# Reshaping a minibinder for a TonB C-terminal domain-containing protein

The target is a TonB C-terminal domain-containing protein from a Verrucomicrobiota bacterium, or possibly one domain of it. Its binding site consists mostly of loops, with a few helix and strand residues.

Target sequence: MRAGRRHRTKRYLLVATLQCALFTGCQTLPPQATPGPGSTAVDAAGVQHSATDYPKGQVPWLQDLLHTLGPQYPDQERALHHEGAGRFRVKLDLRSGTVVSVSVLQSTGFKALDECAVVALARWRWKPGRWKAVDIPVRYRIGSPSAGGTPLPNS

Starting 89-residue minibinder: SMKQLEKDYRRLLRGIQTVDRKDGKRLNAEGKQGLKDFQRFAKEFKKKIKQAKKNGNLPAEIQRLDDELQEEYEFFMIYLVYIKDMLNQ

Predicted structure:
């Protein structure tokens, strides 16, 4: 017997993500030794900015965030030890600050992890009128509190 | 001050871990103090980097630590938005 349709499962996962507040185990890092750590953004005038151009804690597009949530790390992916880092372009509606689309610039190496990142990032929201796009690194790592991203408890 | 940087970073990690174990609903006093200490450290570290650049002597080790701090601070800023949103629900 086949399991239920995957589309219904995806819809329930979105609802479950809202109820499961804490897939904060997602950490963002570029893979390997990269020259440019952190996020980047394109402003309303079309100019690209790098987080390294600003003092820490004063990255304007991160200060303009109104709502975030971490991607879900599915139990099956975690059990298979699927880990990776990706980079995602979040395109914004300039007038509302809401997400229009999320593109994969660099895959985590696993489709399910990429999809969870896209779903989560699509729910983020920015202050209106400031940013056209933001490139966000996302990393999945099992049990590491000390990755280059925000560490999370192993339990 | 590399030792102090590492110490402040670990204090911030401890505060975040405490919040996560409480289902992210409240930053405890340790987490709030750790955030303040990290922000103060990042400001002071930036001054050291600026002075080293002016003197033309910025060691690669210091640059790598600065890059790691940038990424960690971005994650923390994103996480704070999430926590604030959860606490206001």
């Amino acid at each position: 017997m086949r399991a239920g349709r995957r589309h219904r499962t995806k819809r329930y996962l979105l609802v479950a993500t809202l109820q499961c507040a804490l897939f904060t185990g997602c950490q963002t890092l570029p893979p390997q030794a990269t020259p440019g750590p952190g996020s980047t953004a394109v402003d309303a005038a079309g100019v690209q900015h790098s987080a390294t151009d600003y003092p820490k804690g004063q990255v304007p597009w991160l200060q303009d965030l109104l709502h975030t949530l971490g991607p879900q790390y599915p139990d099956q992916e975690r059990a298979l030890h699927h880990e990776g880092a990706g980079r995602f372009r979040v395109k914004l509606d300039l007038r509302s600050g809401t997400v229009v689309s999320v593109s994969v610039l660099q895959s985590t190496g696993f489709k399910a992890l990429d999809e969870c990142a896209v779903v989560a990032l699509a729910r983020w929201r920015w202050k209106p009128g400031r940013w056209k796009a933001v490139d966000i690194p996302v990393r999945y790592r099992i049990g590491s509190p000390s990755a280059g991203g925000t560490p999370l408890p192993n339990s | 001050s590399m030792k102090q940087l590492e110490k402040d970073y670990r204090r911030l990690l401890r505060g975040i871990q405490t919040v996560d174990r409480k289902d992210g609903k409240r930053l405890n006093a340790e987490g709030k103090q750790g955030l303040k200490d990290f922000q103060r450290f990042a400001k002071e570290f930036k001054k050291k980097i600026k002075q080293a650049k002016k003197n033309g002597n910025l060691p690669a080790e210091i640059q790598r630590l600065d890059d790691e701090l940038q990424e960690e601070y971005e994650f923390f800023m994103i996480y704070l938005v999430y926590i604030k949103d959860m606490l206001n629900q």

The starting binder meets the target mainly through its third helix. Every structure here is modelled, and every verdict on binding is a prediction drawn from that model rather than a measurement.

## F45R and K46E

What happens when helix 2 of the binder takes F45R and K46E?

The calculation strongly favors the pair, and this candidate becomes the working design. Position 45 has no stable target contact before or after, and Glu46 gives up the packing of Lys46 against target Pro55. The binder shifts: its Met77 gains target Val59 and its Asp85 packs against target His67, while its Phe75 leaves target Thr150. The benefit may come from this repositioning, but neither change can be credited alone.

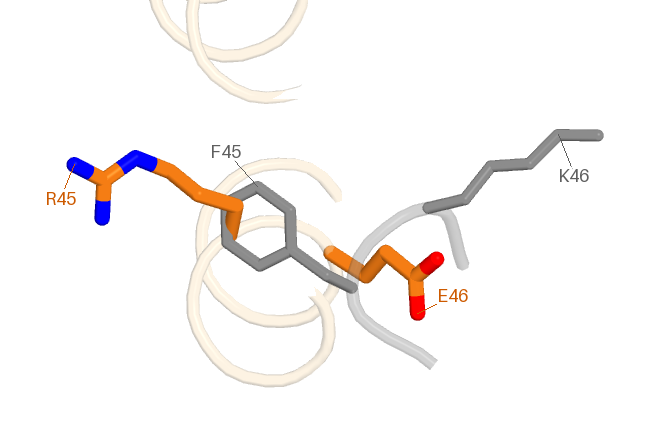
K46E and F45R, with the old binder laid onto the new pose, old side chains gray and new ones orange; target residues, blue in other close-ups, are too distant to appear. Only one of the repeated predictions is pictured each time, with dashes for its possible hydrogen bonds; the text goes by what most predictions agree on, which may be fewer bonds.

## E74L and I78V

How do E74L and I78V fare in helix 3?

They bring a large predicted loss and are dropped. Binder Glu74 lies against target Gly38, Ser39 and Leu62, hydrogen-bonding to both the side chain and backbone of Ser39. Binder Ile78 nestles against target Leu62, Thr68 and Trp124. Leucine cannot make glutamate's hydrogen bonds, and valine offers less nonpolar surface than isoleucine. Either could matter, but the candidate cannot be placed reliably on the target.

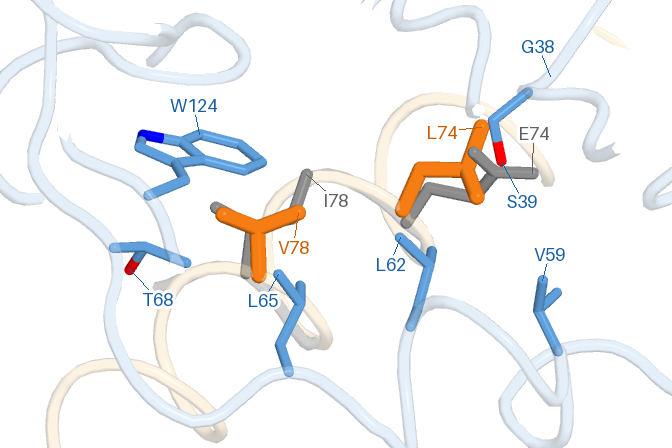
E74L and I78V laid onto the earlier pose, with target Gly38, Ser39, Leu62, Thr68 and Trp124.

## F75Y

What does adding a hydroxyl through F75Y do in helix 3?

Predicted binding stays about level, so the binder keeps Phe75. That residue only grazes target Ser146 and Leu152, whereas tyrosine, in a shifted pose, rests against target Arg139 and hydrogen-bonds to its backbone. An added contact need not mean a better design.

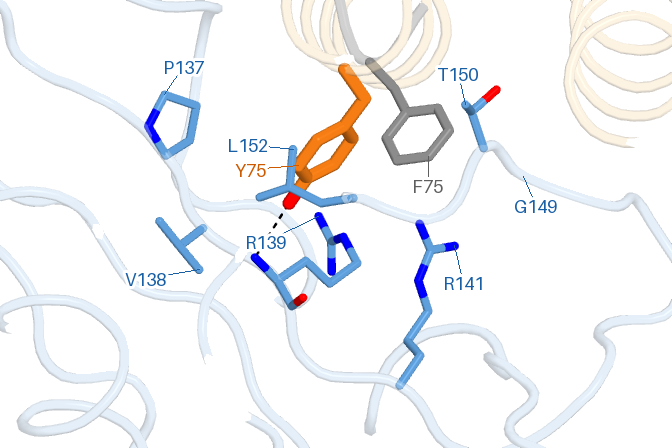
F75Y with target Pro137, Arg139 and Leu152.

## Y79F and D85N

Where do Y79F and D85N, both in helix 3, lead?

Together they are predicted to strengthen binding, and both are carried forward. Binder position 79 loses its faint contact with target Pro151 and Leu152. Binder Asn85 preserves the aspartate's contacts with target His67 and the Thr68 backbone, and adds a hydrogen bond to the backbone of target Leu66. An amide can donate hydrogen bonds as well as accept them, which plausibly suits this loop, although Y79F may also contribute.

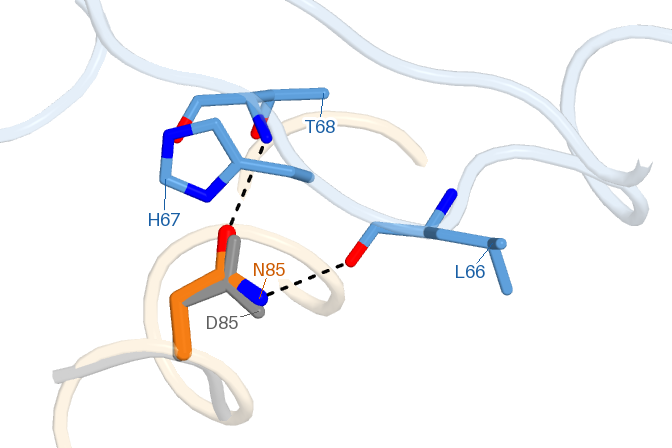
D85N with target Leu66, His67 and Thr68, the old binder laid onto the new pose.

## D37F and N85L

What comes of D37F in helix 2 with N85L in helix 3?

The calculation strongly disfavors this candidate, and the working design stands. No dependable pose emerges. Binder Asp37 only brushes target Ser146, but Asn85 hydrogen-bonds to target Leu66, His67 and Thr68, which a leucine side chain cannot do. That is a likely cost, though the bulky Phe37 may share the blame.

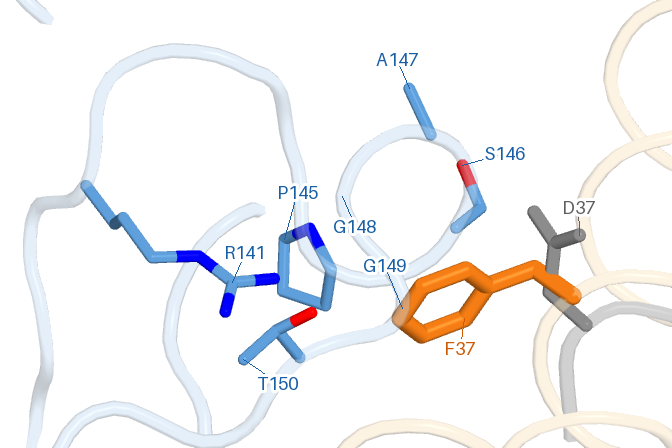
D37F laid onto the earlier pose, with target Arg141, Pro145 and Ser146.

## R45W and E68L

How does the binder respond to R45W in helix 2 and E68L in helix 3?

Binding is predicted to weaken greatly, so neither is kept. The binder adopts a different pose, yet neither position holds a lasting target contact before or after, leaving the result unexplained by their contacts. Trading two charges for hydrophobic groups may encourage another arrangement.

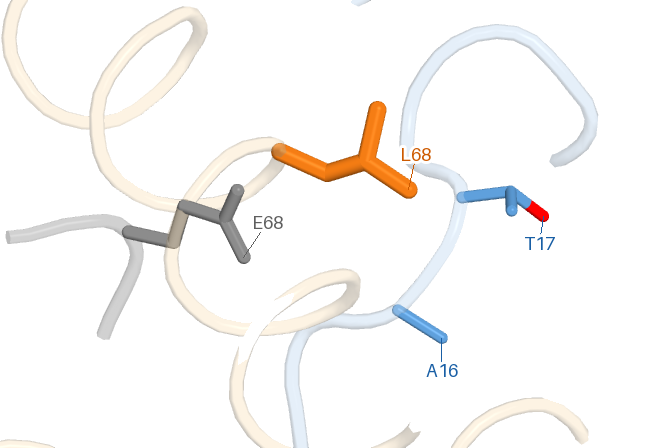
E68L with target Ala16 and Thr17, the old binder laid onto the new pose.

## E71Y and E74K

What if helix 3 takes E71Y and E74K?

A large predicted loss follows, and the pair is set aside. Binder Glu71 touches target Pro35 and forms a salt bridge with target Arg139, while binder Glu74 hydrogen-bonds to target Ser39. Tyrosine removes one negative charge and lysine reverses the other, probably disrupting both polar links, though the new pose is too uncertain to tell.

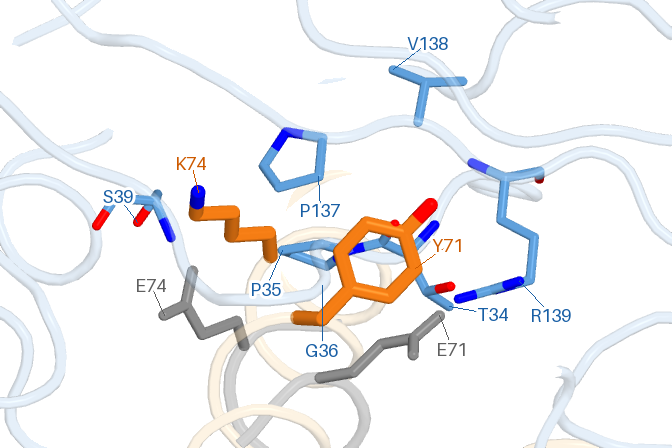
E74K and E71Y laid onto the earlier pose, with target Pro35, Ser39 and Arg139.

## Y73H and F75L

What is the effect of Y73H and F75L in helix 3?

The calculation has no clear preference, and the working design stays. Binder Tyr73 lies against target Lys56 and Gly57, of which histidine retains only Lys56. As the pose shifts, binder Leu75 reaches target Ala147, where Phe75 has no consistent partner. These small differences may offset each other or simply matter little.

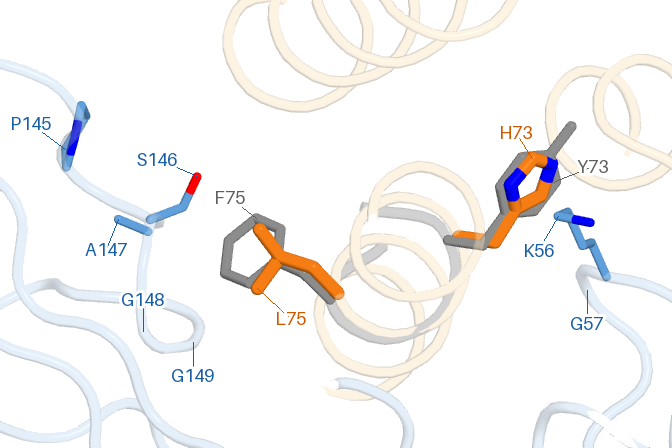
F75L and Y73H with target Lys56, Gly57 and Ala147.

## Y82V

How does Y82V play out toward the end of helix 3?

This single change is heavily disfavored by the calculation and is discarded. The backbone of binder Tyr82 hydrogen-bonds to target Thr68, whereas Val82 merely skims target Thr68 and Gly70 in a different pose. Valine has the same backbone groups, so the effect is probably indirect: its short, branched side chain may support the local helix less well.

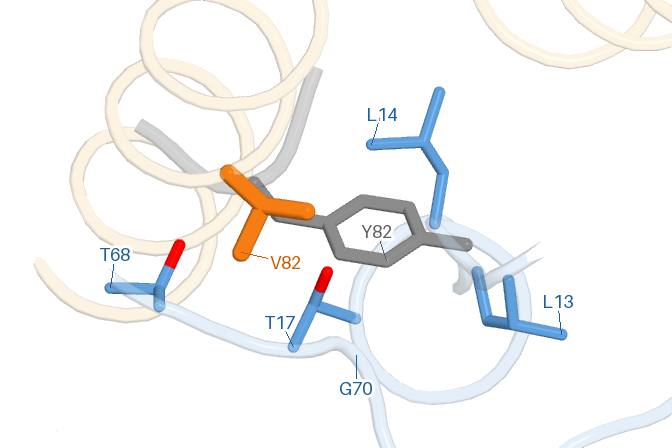
Y82V with target Leu13, Leu14, Thr68 and Gly70, the old binder laid onto the new pose.

## F41Q and F79W

What results from F41Q in helix 2 and F79W in helix 3?

There is neither a clear predicted gain nor a loss, and the changes are not adopted. Neither binder phenylalanine steadily touches the target. Gln41 just reaches target Ser146 and Trp79 just reaches target Leu152, suggesting that both sit at the fringe of the interface.

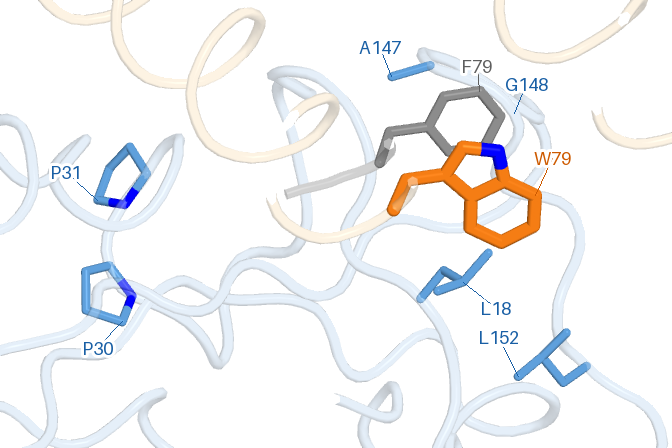
F79W with target Pro30, Pro31, Ala147 and Leu152.

## E74S

What does E74S do on its own in helix 3?

It is predicted to weaken binding sharply, so Glu74 remains. Serine loses the hydrogen bonds to target Ser39 and makes only glancing contact with target Pro35 and Leu62. The pose shifts, separating binder Met77 from target Val59 and breaking the bond from the binder's Ile78 backbone to target Thr68. Polarity alone seems insufficient. A need for glutamate's reach and hydrogen-bond acceptors would also fit the leucine and lysine candidates.

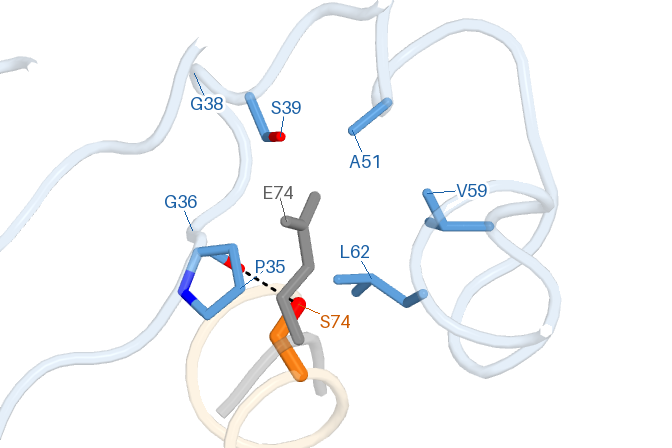
E74S with target Pro35, Gly38, Ser39 and Leu62.

## M86Q

How does M86Q, near the binder's C-terminus, affect the design?

It yields a predicted gain and joins the working design. Neither side chain at this helix 3 position steadily contacts the target, so the effect appears indirect. The pose shifts and helix 1 engages target Lys56: binder Asp8 packs against it and forms a salt bridge, while binder Arg11 hydrogen-bonds to its backbone. Binder Asn85 stops packing against target His67 but keeps that hydrogen bond.

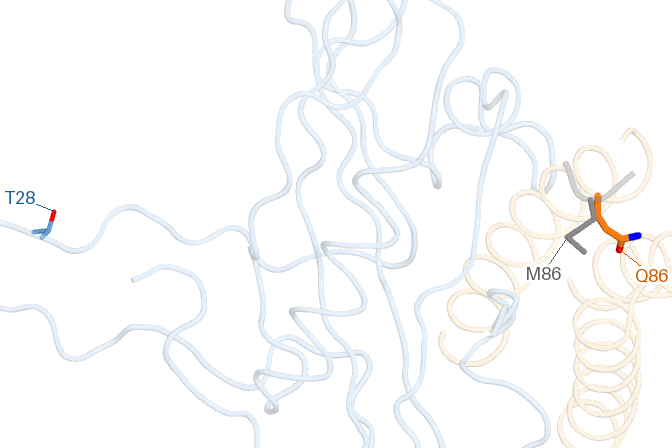
M86Q with target Thr28.

## N55D

What happens when N55D adds a negative charge to helix 2?

Predicted binding is essentially unchanged, and the binder retains Asn55. Neither residue has a regular partner on the target, which may explain the indifference.

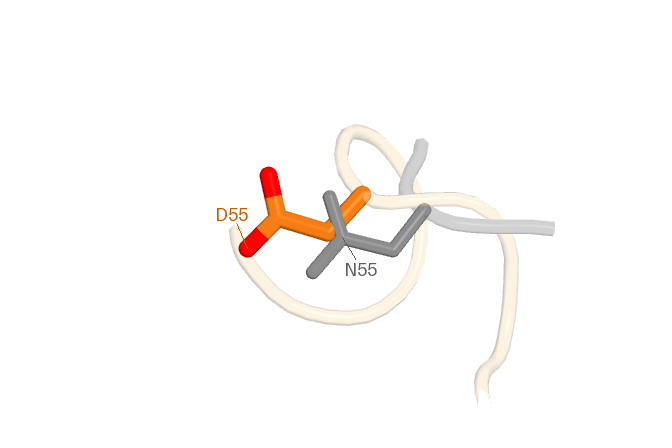
N55D, with no target residue near enough to draw.

## R10K and N28L

How do R10K in helix 1 and N28L in a binder loop fare?

The calculation disfavors them, and they are left behind. Neither position engages the target before or after, but the pose moves. Binder Asp8 and Arg11 lose their hold on target Lys56, and new packing of binder Met77 on target Gln58 and binder Asn85 on target His67 apparently fails to compensate. Which change causes the movement is unclear.

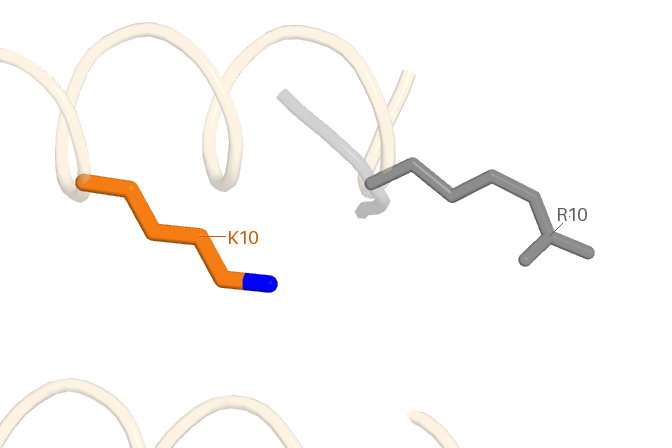
R10K, with the old binder laid onto the new pose and no target residue within drawing range.

## D8Q and L69D

What follows from D8Q in helix 1 and L69D in helix 3?

The predicted loss is large, and the working design is kept. Both original binder residues contact target Lys56. Gln8 loses the salt bridge and packing, while Asp69 hardly reaches the lysine that Leu69 lies against. In the shifted pose, binder Arg11 also releases that lysine and binder Asp67 leaves target Pro37, although binder Glu68 and Asn85 gain contacts. A negative charge at 69 seems no substitute for the original pairing of charge and nonpolar packing.

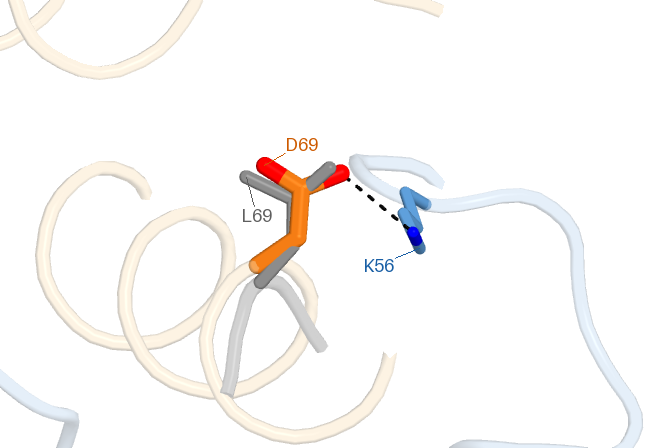
L69D with target Lys56.

## The design with F45R, K46E, Y79F, D85N and M86Q

The best design overall carries these five changes and is strongly favored by the calculation over the start.

Its sequence: SMKQLEKDYRRLLRGIQTVDRKDGKRLNAEGKQGLKDFQRFAKEREKKIKQAKKNGNLPAEIQRLDDELQEEYEFFMIFLVYIKNQLNQ

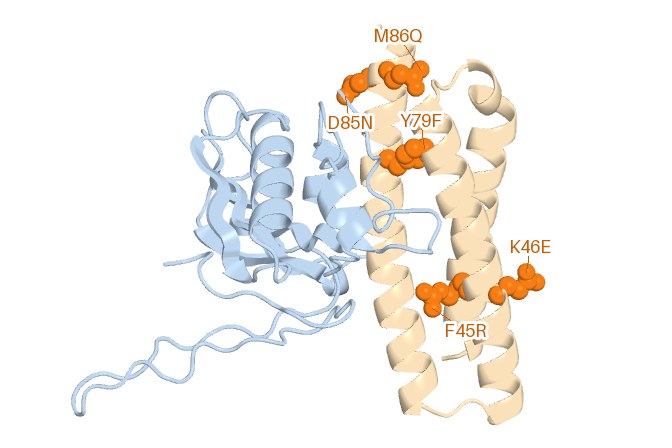
The whole final complex, with the target pale blue, the binder pale orange and side chains that differ from the start as orange spheres.

What does this target want from a binder?

The predictions favor a helix with a nonpolar face flanked by well-placed polar groups. Binder Met77, Ile78 and Val81 cover a patch that includes target Val59, Leu62, Leu65, Thr68 and Trp124. On one side, binder Glu74 hydrogen-bonds to target Ser39. On the other, binder Tyr82 meets target Thr68, and the amide of binder Asn85 links to target Leu66 and His67. Single changes support keeping Glu74 and Tyr82, while the evidence for Ile78 and Asn85 comes from pairs.

Around this core, the favored model offers acidic partners to the target's basic residues: binder Asp8 and Asp66 for target Lys56, with binder Leu69 and Tyr73 packed alongside, and binder Glu71 and Glu72 for target Arg139. Away from direct contact, the predictions prefer glutamine to methionine at binder position 86, and Arg45 with Glu46 to the starting pair.

The changes tried at binder positions 41, 55, 73 and 75, and tryptophan at 79, make little predicted difference. The predictions argue against shortening Glu74 or putting valine at 82. With less certainty about the individual changes, they also disfavor removing the polar group at 85, making 45 and 68 hydrophobic together, and loosening the hold on target Lys56.